Mutating an antibody Fv against an I9 family protease inhibitor

The target was a protease inhibitor I9 family protein from a Chloroflexota bacterium, possibly just one domain of it. The site spanned several strands, their neighbouring loops and part of a helix.

Target sequence: MEILDELRVRLEKNPSATVNLIVRTQDDPRNHAAHLESRGITIRHTYSLISGIAIQAAASDALALAREPWVISMEEDKVVHTL

Starting Fv: VH: EVQLVESGGGLVKPGGSLKLSCAASGFTFSNYEMSWVRQSPEKRLEWVAEVGGSGGYTYYPDTLTGRFTISRDNAKNTLYLEMTSLRSEDTAMYYCASDDDGTDYWGQGTLVTVSA VL: DIVMTQSPSSLAVSVGEKVTMSCRSSQSLYLPIFKIDFLAWFQQKPGQSPKMLIYWASTRYSGVPDRFTGSGSGTDFTLTISSVQAEDLAVYYCKQELGSYTFGGGTKLEIK

Folding the sequences together gives this model.
């Protein structure tokens, strides 16, 4: 599982913070939607053809998700400023 | 053959309510995120709501939060849009559409007219 | 919200002519993790629902003729029809697909 050191450290330091992430998955992200929802993780969008999913989660939940065998990588989804 | 067929549109007074339905066939409905998209009389397209394949998560534009509710019944292969507190600016053709990248399923639309 | 601006609002051409139309987004549609611009083009013929022509800025949807080409990146995108046919009479919309989807106002293509 690939994650930038800066992001991982920030998640570890602030486990209750809400973060927006893009996750690359090993397979179709729709196979994992129920798992994510059961953990209270918000699914913002799925990218089925390219095996990715945009989520909003607590940092502690994101770190736990990083240990799942179907998670290939995580990046911070840079928040798009509204107008 | 993929088909999406909307129904439930009609004429309603301001402040009224409608529930739209979309019957899906020809694909595995529960695999697809689904949306409602509306088109105004001026031909502007606006995304209205999205629901995940399981029905467990939904999204709305901030301006529509609280008035519209999307839902689905995967046993009946049906998508719904419940609209309340309708306003004249909600007058539009309402389309049922698939939401996955690389797929493009649209219905033919159902017309909602909100007029005194 | 990501604002999508299309130009021109309308144009008229003869069969066989090349046309280009523009779509600009208020912010980049590029996601580095995928190396993809999340911009789609739709065609809506009179009396029909929209149909996807292009996704990921430049990938033709299944069954779309080669005369339709999407190009551009970041915030500036172009749809080109290399040799317009009579059946191309339509309004063309761009749509950003990053999230909280928004559409451009459309470009109406008329055939002289």
């Amino acid at each position: 599982m690939e994650i930038l050191d800066e992001l991982r450290v920030r998640l570890e330091k602030n486990p209750s913070a809400t973060v927006n992430l893009i996750v690359r998955t090993q397979d179709d992200p729709r196979n994992h939607a129920a798992h994510l929802e059961s953990r209270g993780i918000t699914i913002r969008h799925t990218y089925s053809l390219i095996s990715g999913i945009a989520i909003q989660a607590a940092a502690s939940d994101a770190l736990a998700l990083a240990r799942e065998p179907w998670v290939i990588s995580m990046e911070e989804d840079k928040v798009v400023h509204t107008l | 053959e993929v088909q999406l067929v909307e129904s439930g549109g009609g004429l309603v007074k301001p402040g009224g309510s409608l529930k739209l339905s979309c019957a899906a066939s020809g694909f595995t409905f529960s695999n697809y995120e689904m949306s409602w998209v509306r088109q105004s009389p001026e031909k502007r397209l606006e995304w209205v709501a999205e629901v995940g394949g399981s029905g467990g998560y939904t999204y709305y534009p901030d301006t529509l939060t609280g008035r519209f509710t999307i839902s689905r019944d995967n046993a009946k292969n049906t998508l719904y849009l419940e609209m309340t507190s309708l306003r004249s600016e909600d007058t539009a053709m309402y389309y049922c559409a698939s939401d996955d990248d690389g797929t493009d399923y649209w219905g033919q639309g159902t017309l909602v007219t909100v007029s005194a | 919200d990501i604002v999508m601006t299309q130009s021109p609002s309308s144009l008229a051409v003869s069969v066989g002519e090349k046309v280009t139309m523009s779509c600009r987004s208020s912010q980049s549609l590029y996601l580095p993790i995928f190396k993809i611009d999340f911009l789609a083009w739709f065609q809506q013929k009179p009396g029909q629902s929209p149909k996807m022509l292009i996704y990921w800025a430049s990938t033709r949807y299944s069954g779309v003729p080669d005369r339709f080409t999407g190009s551009g990146s970041g915030t500036d995108f172009t749809l080109t029809i290399s040799s317009v046919q009579a059946e191309d009479l339509a309004v063309y919309y761009c749509k950003q697909e990053l999230g909280s989807y928004t559409f451009g106002g459309g470009t109406k293509l008329e055939i002289k």

All structures and binding outcomes here were predicted on a computer, and none was measured. Numbering is sequential along each chain. Antibody residues are marked VH or VL, and unmarked ones belong to the target.

At the start, VH made mostly polar contacts with R30, E37 and the stretch from R44 to L49, while VL packed hydrophobic side chains against I22, Y47, L49 and I50. Each variant was built on the running best and compared with it.

With VH Y57→F/VL I33→K, predicted target binding was diminished. VH Y57 had rested against I43, and VL I33 against I22, R24 and E75. The variant had no reliable pose, so its contacts were unknown. A lysine near R24 might have been repelled, but the lost tyrosine hydroxyl could also have mattered. The start remained the running best.

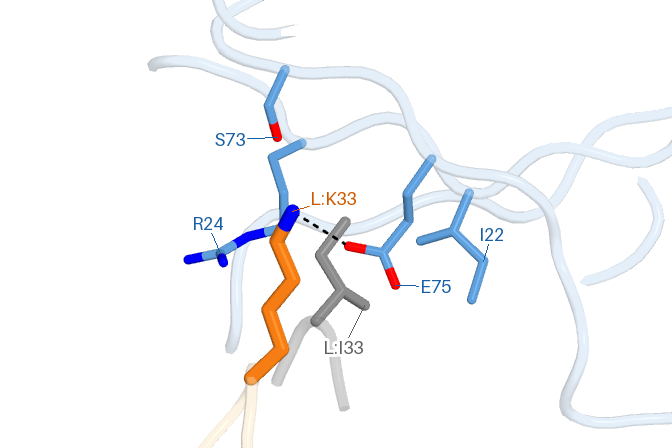
VL I33→K beside target I22, R24, S73 and E75, with the old side chain gray, the new one orange and target residues blue. Only one of the repeated predictions is pictured each time, with dashes for its possible hydrogen bonds; the text counts only contacts that most of the models share.

According to the prediction, VH E33→Q made the binder better at holding the target. The glutamate, in CDR-H1, had touched and hydrogen-bonded to T46. Glutamine kept that and added a bond to the T46 backbone, plus packing and a bond with H45. Elsewhere, VH E50 gained a bond to H45, and VH D101 gained contacts with S48 and the I50 backbone. An amide can donate hydrogen bonds as well as accept them, which probably suited this polar strand. This became the running best.

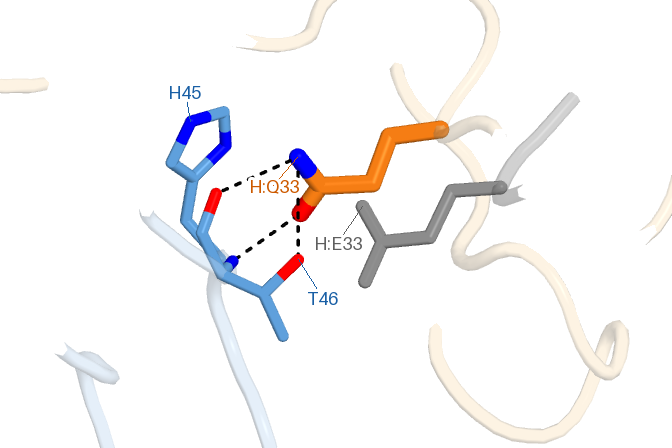
VH E33→Q with target H45 and T46.

The predicted effect of VH Q33→T on affinity was detrimental. Threonine only grazed R44 and H45, losing the glutamine's hydrogen bonds, and the bond from VH E50 to H45 went too. Although polar, it was probably too short to reach the same partners. Glutamine stayed.

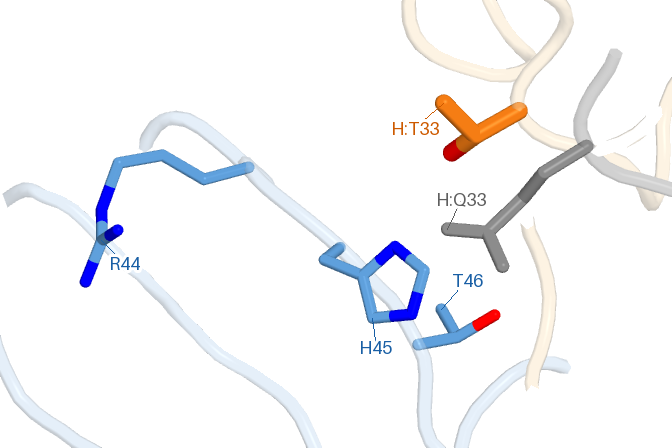
VH Q33→T with target R44, H45 and T46.

VH N31→R left modelled binding about the same. The asparagine had bonded to R30 through its backbone. Arginine formed a salt bridge with D28 and a hydrogen bond with the target's own N31, but also pressed its positive charge close to R30, and a few contacts elsewhere were lost. Gains and costs may have cancelled, and it was not kept.

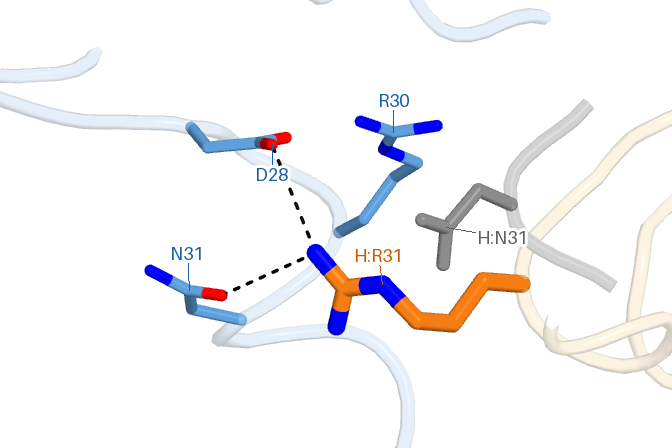
VH N31→R with target D28, R30 and N31.

VL L31→H/VL L98→I was predicted to strengthen the hold on the target. In the running best, VL L31 in CDR-L1 had only brushed E75. Histidine packed against I22 and V79 and hydrogen-bonded to D77, a plausible fit for a ring with polar nitrogens at a partly greasy, partly acidic spot. VL 98, in CDR-L3, lay against V79 before and after. The new contacts pointed to the histidine, but neither mutation was tested alone. Both were carried forward.

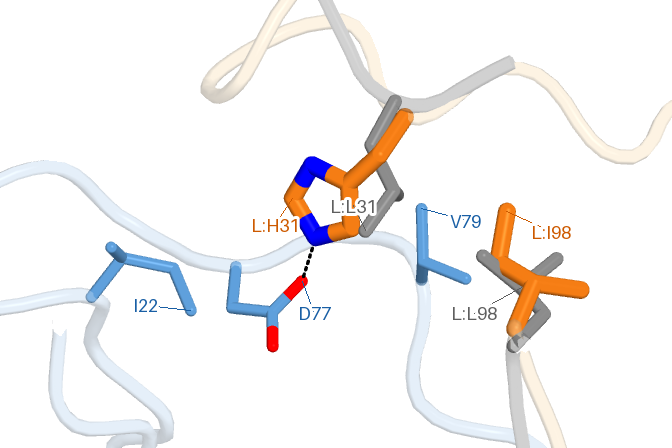
VL L31→H/VL L98→I with target I22, D77 and V79, the old binder laid onto the new pose.

For VL Y101→H, the expected effect on affinity was unfavorable. The tyrosine, in CDR-L3, had by then only skimmed H45, and histidine made no consistent target contact. So small a change did little to explain the drop, and tyrosine was retained.

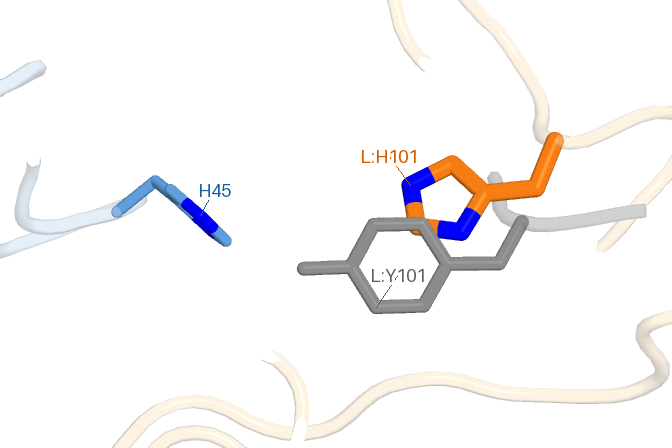
VL Y101→H with target H45.

With VH D100→G/VH G102→Y, predicted binding fell sharply. In CDR-H3, the aspartate had formed a salt bridge with R30 and a hydrogen bond with S48, while the glycine had sat at the edge of L49. No trustworthy pose emerged. Removing the charge pair and crowding the loop with a large ring were both possible causes, and the pair was discarded.

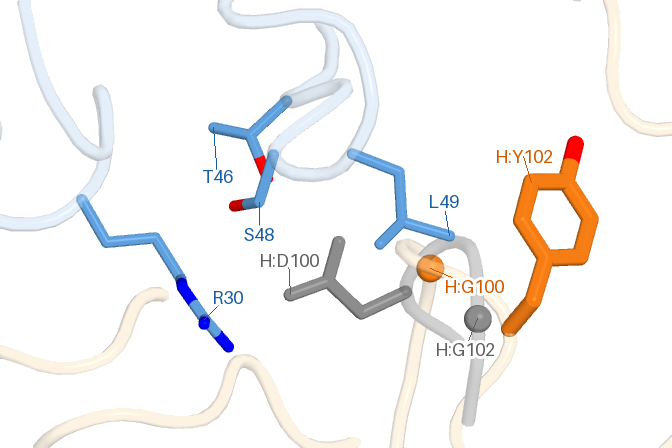
VH D100→G/VH G102→Y with target R30, T46, S48 and L49.

By the prediction, VH Y32→F made the binder no better or worse at holding the target. Either ring made only glancing contact with R30, suggesting that the hydroxyl contributed little. The running best was unchanged.

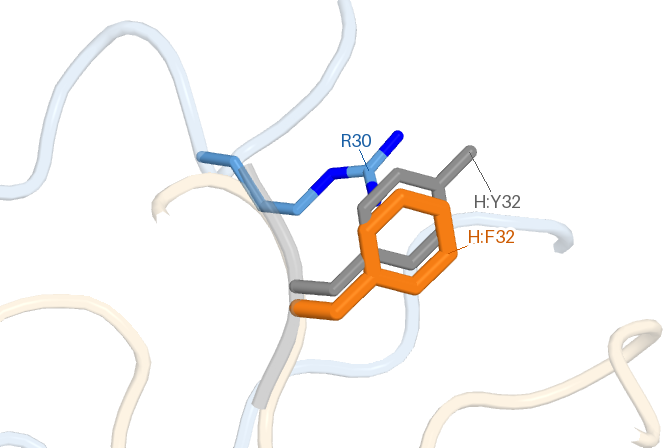
VH Y32→F with target R30.

Little effect on affinity was expected from VH Y57→W. This CDR-H2 tyrosine had packed against I43 and R44, whereas tryptophan lay against I43 alone. The larger ring seemed tolerated without adding anything, so tyrosine stayed.

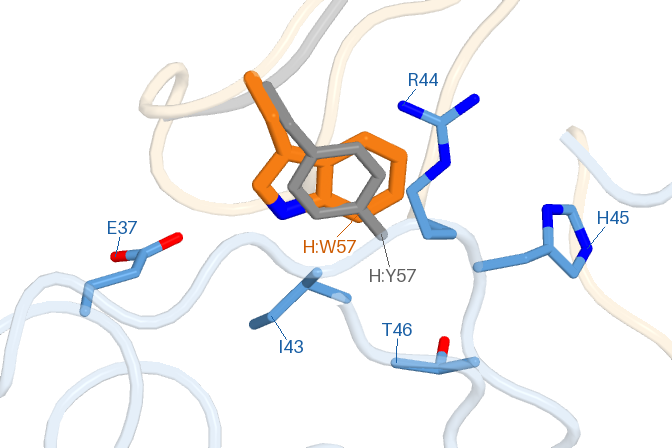
VH Y57→W with target E37, I43, R44, H45 and T46.

VH G56→N/VH D100→N diminished computed binding. VH 56 went from grazing E37 to grazing E37 and T42. Asparagine at VH 100 lost the links to R30 and S48 and only brushed H45 and T46, while packing against I43, S48 and I22 was lost elsewhere. Since asparagine has nearly aspartate's shape, the missing charge was a likely cause, though the second mutation could not be excluded. Neither was kept.

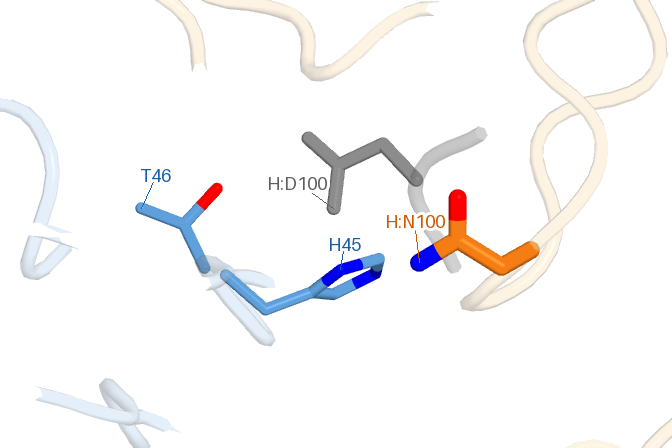
VH D100→N with target H45 and T46, the old binder laid onto the new pose.

According to the model, VH Q33→Y loosened the hold on the target. Tyrosine packed against I43 but gave up all the bonds to H45 and T46. With glutamate and threonine also behind glutamine, the position seemed to need both the amide and its particular reach. Glutamine again stayed.

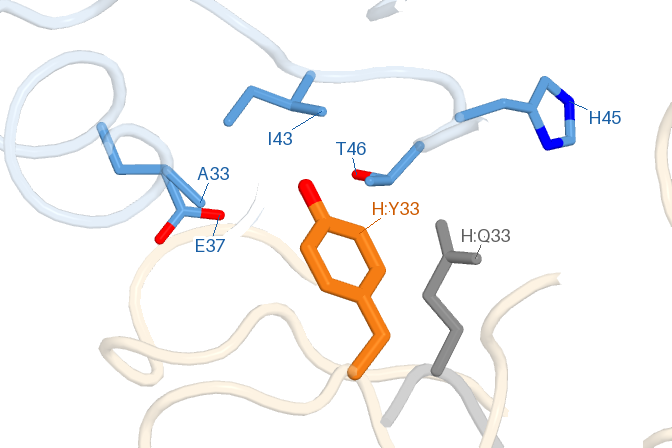
VH Q33→Y with target A33, E37, I43, H45 and T46.

The predicted effect of VL H31→R/VL F34→P was strongly detrimental. The histidine had engaged I22, V79 and D77, and the phenylalanine had spread across I22, R24, Y47, I50 and G52. The variant could not be placed with confidence. Proline would remove that broad aromatic surface and might bend CDR-L1, but the arginine could have shared the blame. Both were dropped.

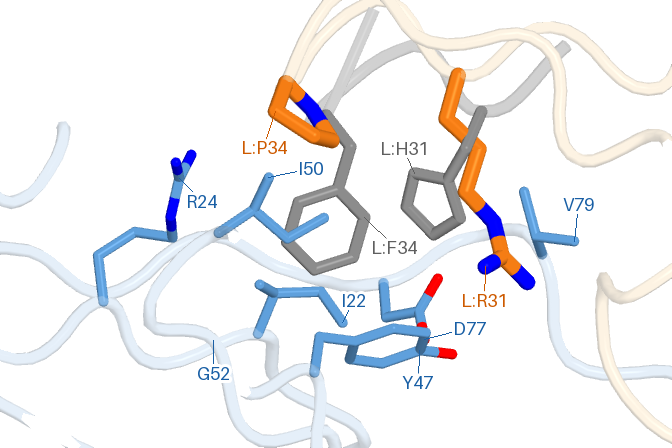
VL H31→R/VL F34→P with target I22, R24, Y47, I50, G52, D77 and V79, the variant laid onto the earlier design's pose.

With VL Y55→F, predicted binding was preserved. This framework position packed against L49 with either ring, as might be expected against a leucine, whose side chain has no use for a hydroxyl. A few contacts shifted elsewhere, and the running best stood.

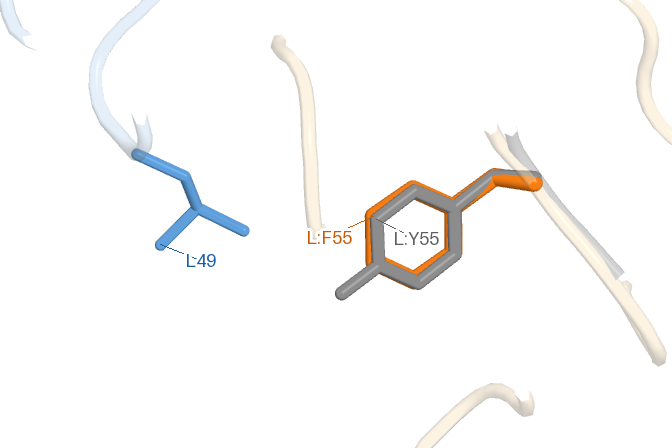
VL Y55→F with target L49.

The prediction had VL I98→Y/VL S100→G holding the target less well. VL 98 still packed against V79, and VL 100 traded a slight contact with T82 for one with L83. However, VL H31 lost its bond to D77. The bulkier ring or a more flexible CDR-L3 may have disturbed it, and the pair was not kept.

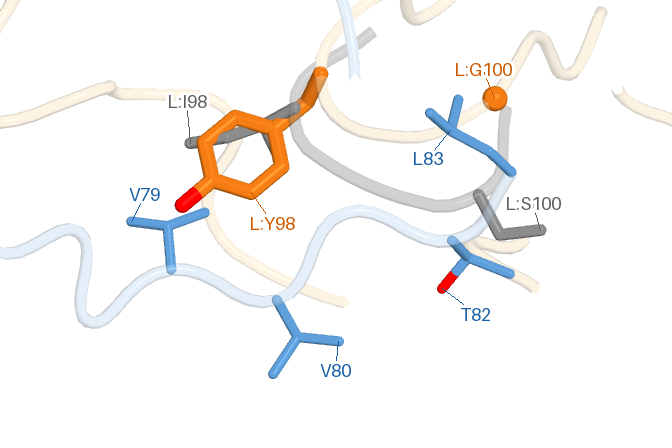
VL I98→Y/VL S100→G with target V79, V80, T82 and L83.

For VH Y59→P, the expected effect on affinity was beneficial. This CDR-H2 tyrosine had contacted R44 at the start but had no stable target contact in the running best, and proline only brushed T82 and L83. The contacts did not explain the gain, though proline may have stiffened the backbone or freed some room. It became the running best.

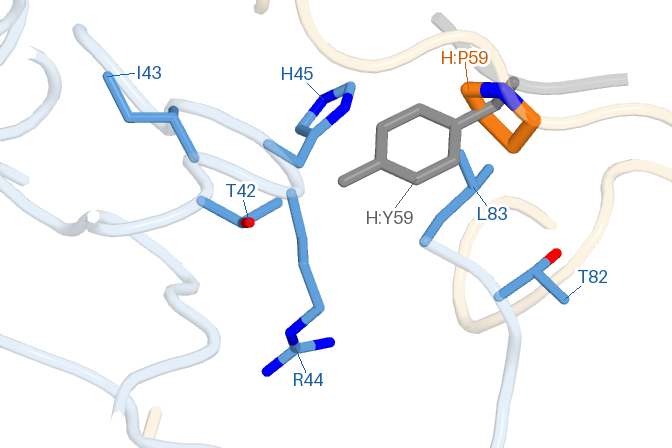
VH Y59→P with target T42, I43, R44, H45, T82 and L83.

The best design overall carried VH E33→Q/VH Y59→P/VL L31→H/VL L98→I. It was predicted to bind far better than the start, with a confidently modelled interface.

Final Fv: VH: EVQLVESGGGLVKPGGSLKLSCAASGFTFSNYQMSWVRQSPEKRLEWVAEVGGSGGYTPYPDTLTGRFTISRDNAKNTLYLEMTSLRSEDTAMYYCASDDDGTDYWGQGTLVTVSA VL: DIVMTQSPSSLAVSVGEKVTMSCRSSQSLYHPIFKIDFLAWFQQKPGQSPKMLIYWASTRYSGVPDRFTGSGSGTDFTLTISSVQAEDLAVYYCKQEIGSYTFGGGTKLEIK

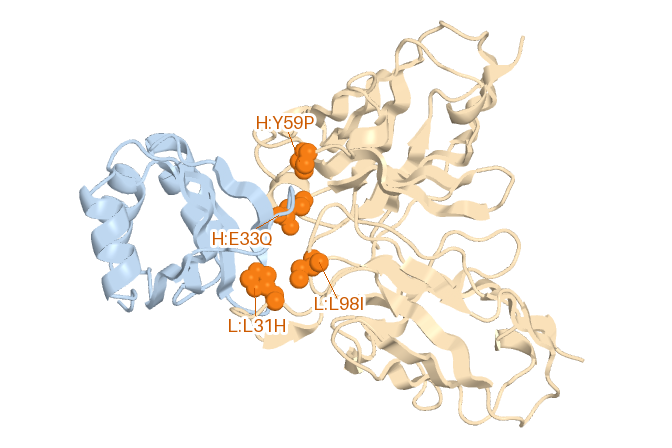
The final complex, with the target pale blue, the binder pale orange and side chains that differ from the start shown as orange spheres.

On the VH side, the predictions favored well-matched polar groups: glutamine at VH 33 for H45 and T46, and probably a negative charge at VH 100 for R30. Either tyrosine or tryptophan served at VH 57 against I43. VH E50, VH S54 and VH D101 added bonds to H45, E37 and the S48 and L49 backbone, respectively, though none was varied.

On the VL side, the favored design covered I22, Y47, L49 and I50 with hydrophobic side chains, notably VL F34 and the untested VL F38 and VL W56. It met D77 and V79 with histidine at VL 31 and isoleucine at VL 98. The predictions also preferred tyrosine to histidine at VL 101 and proline to tyrosine at VH 59, for unclear reasons. They argued against a short, bulky or acidic side chain at VH 33 and, on the evidence of paired mutations only, against neutralizing VH D100, losing the VL F34 ring or putting lysine near R24.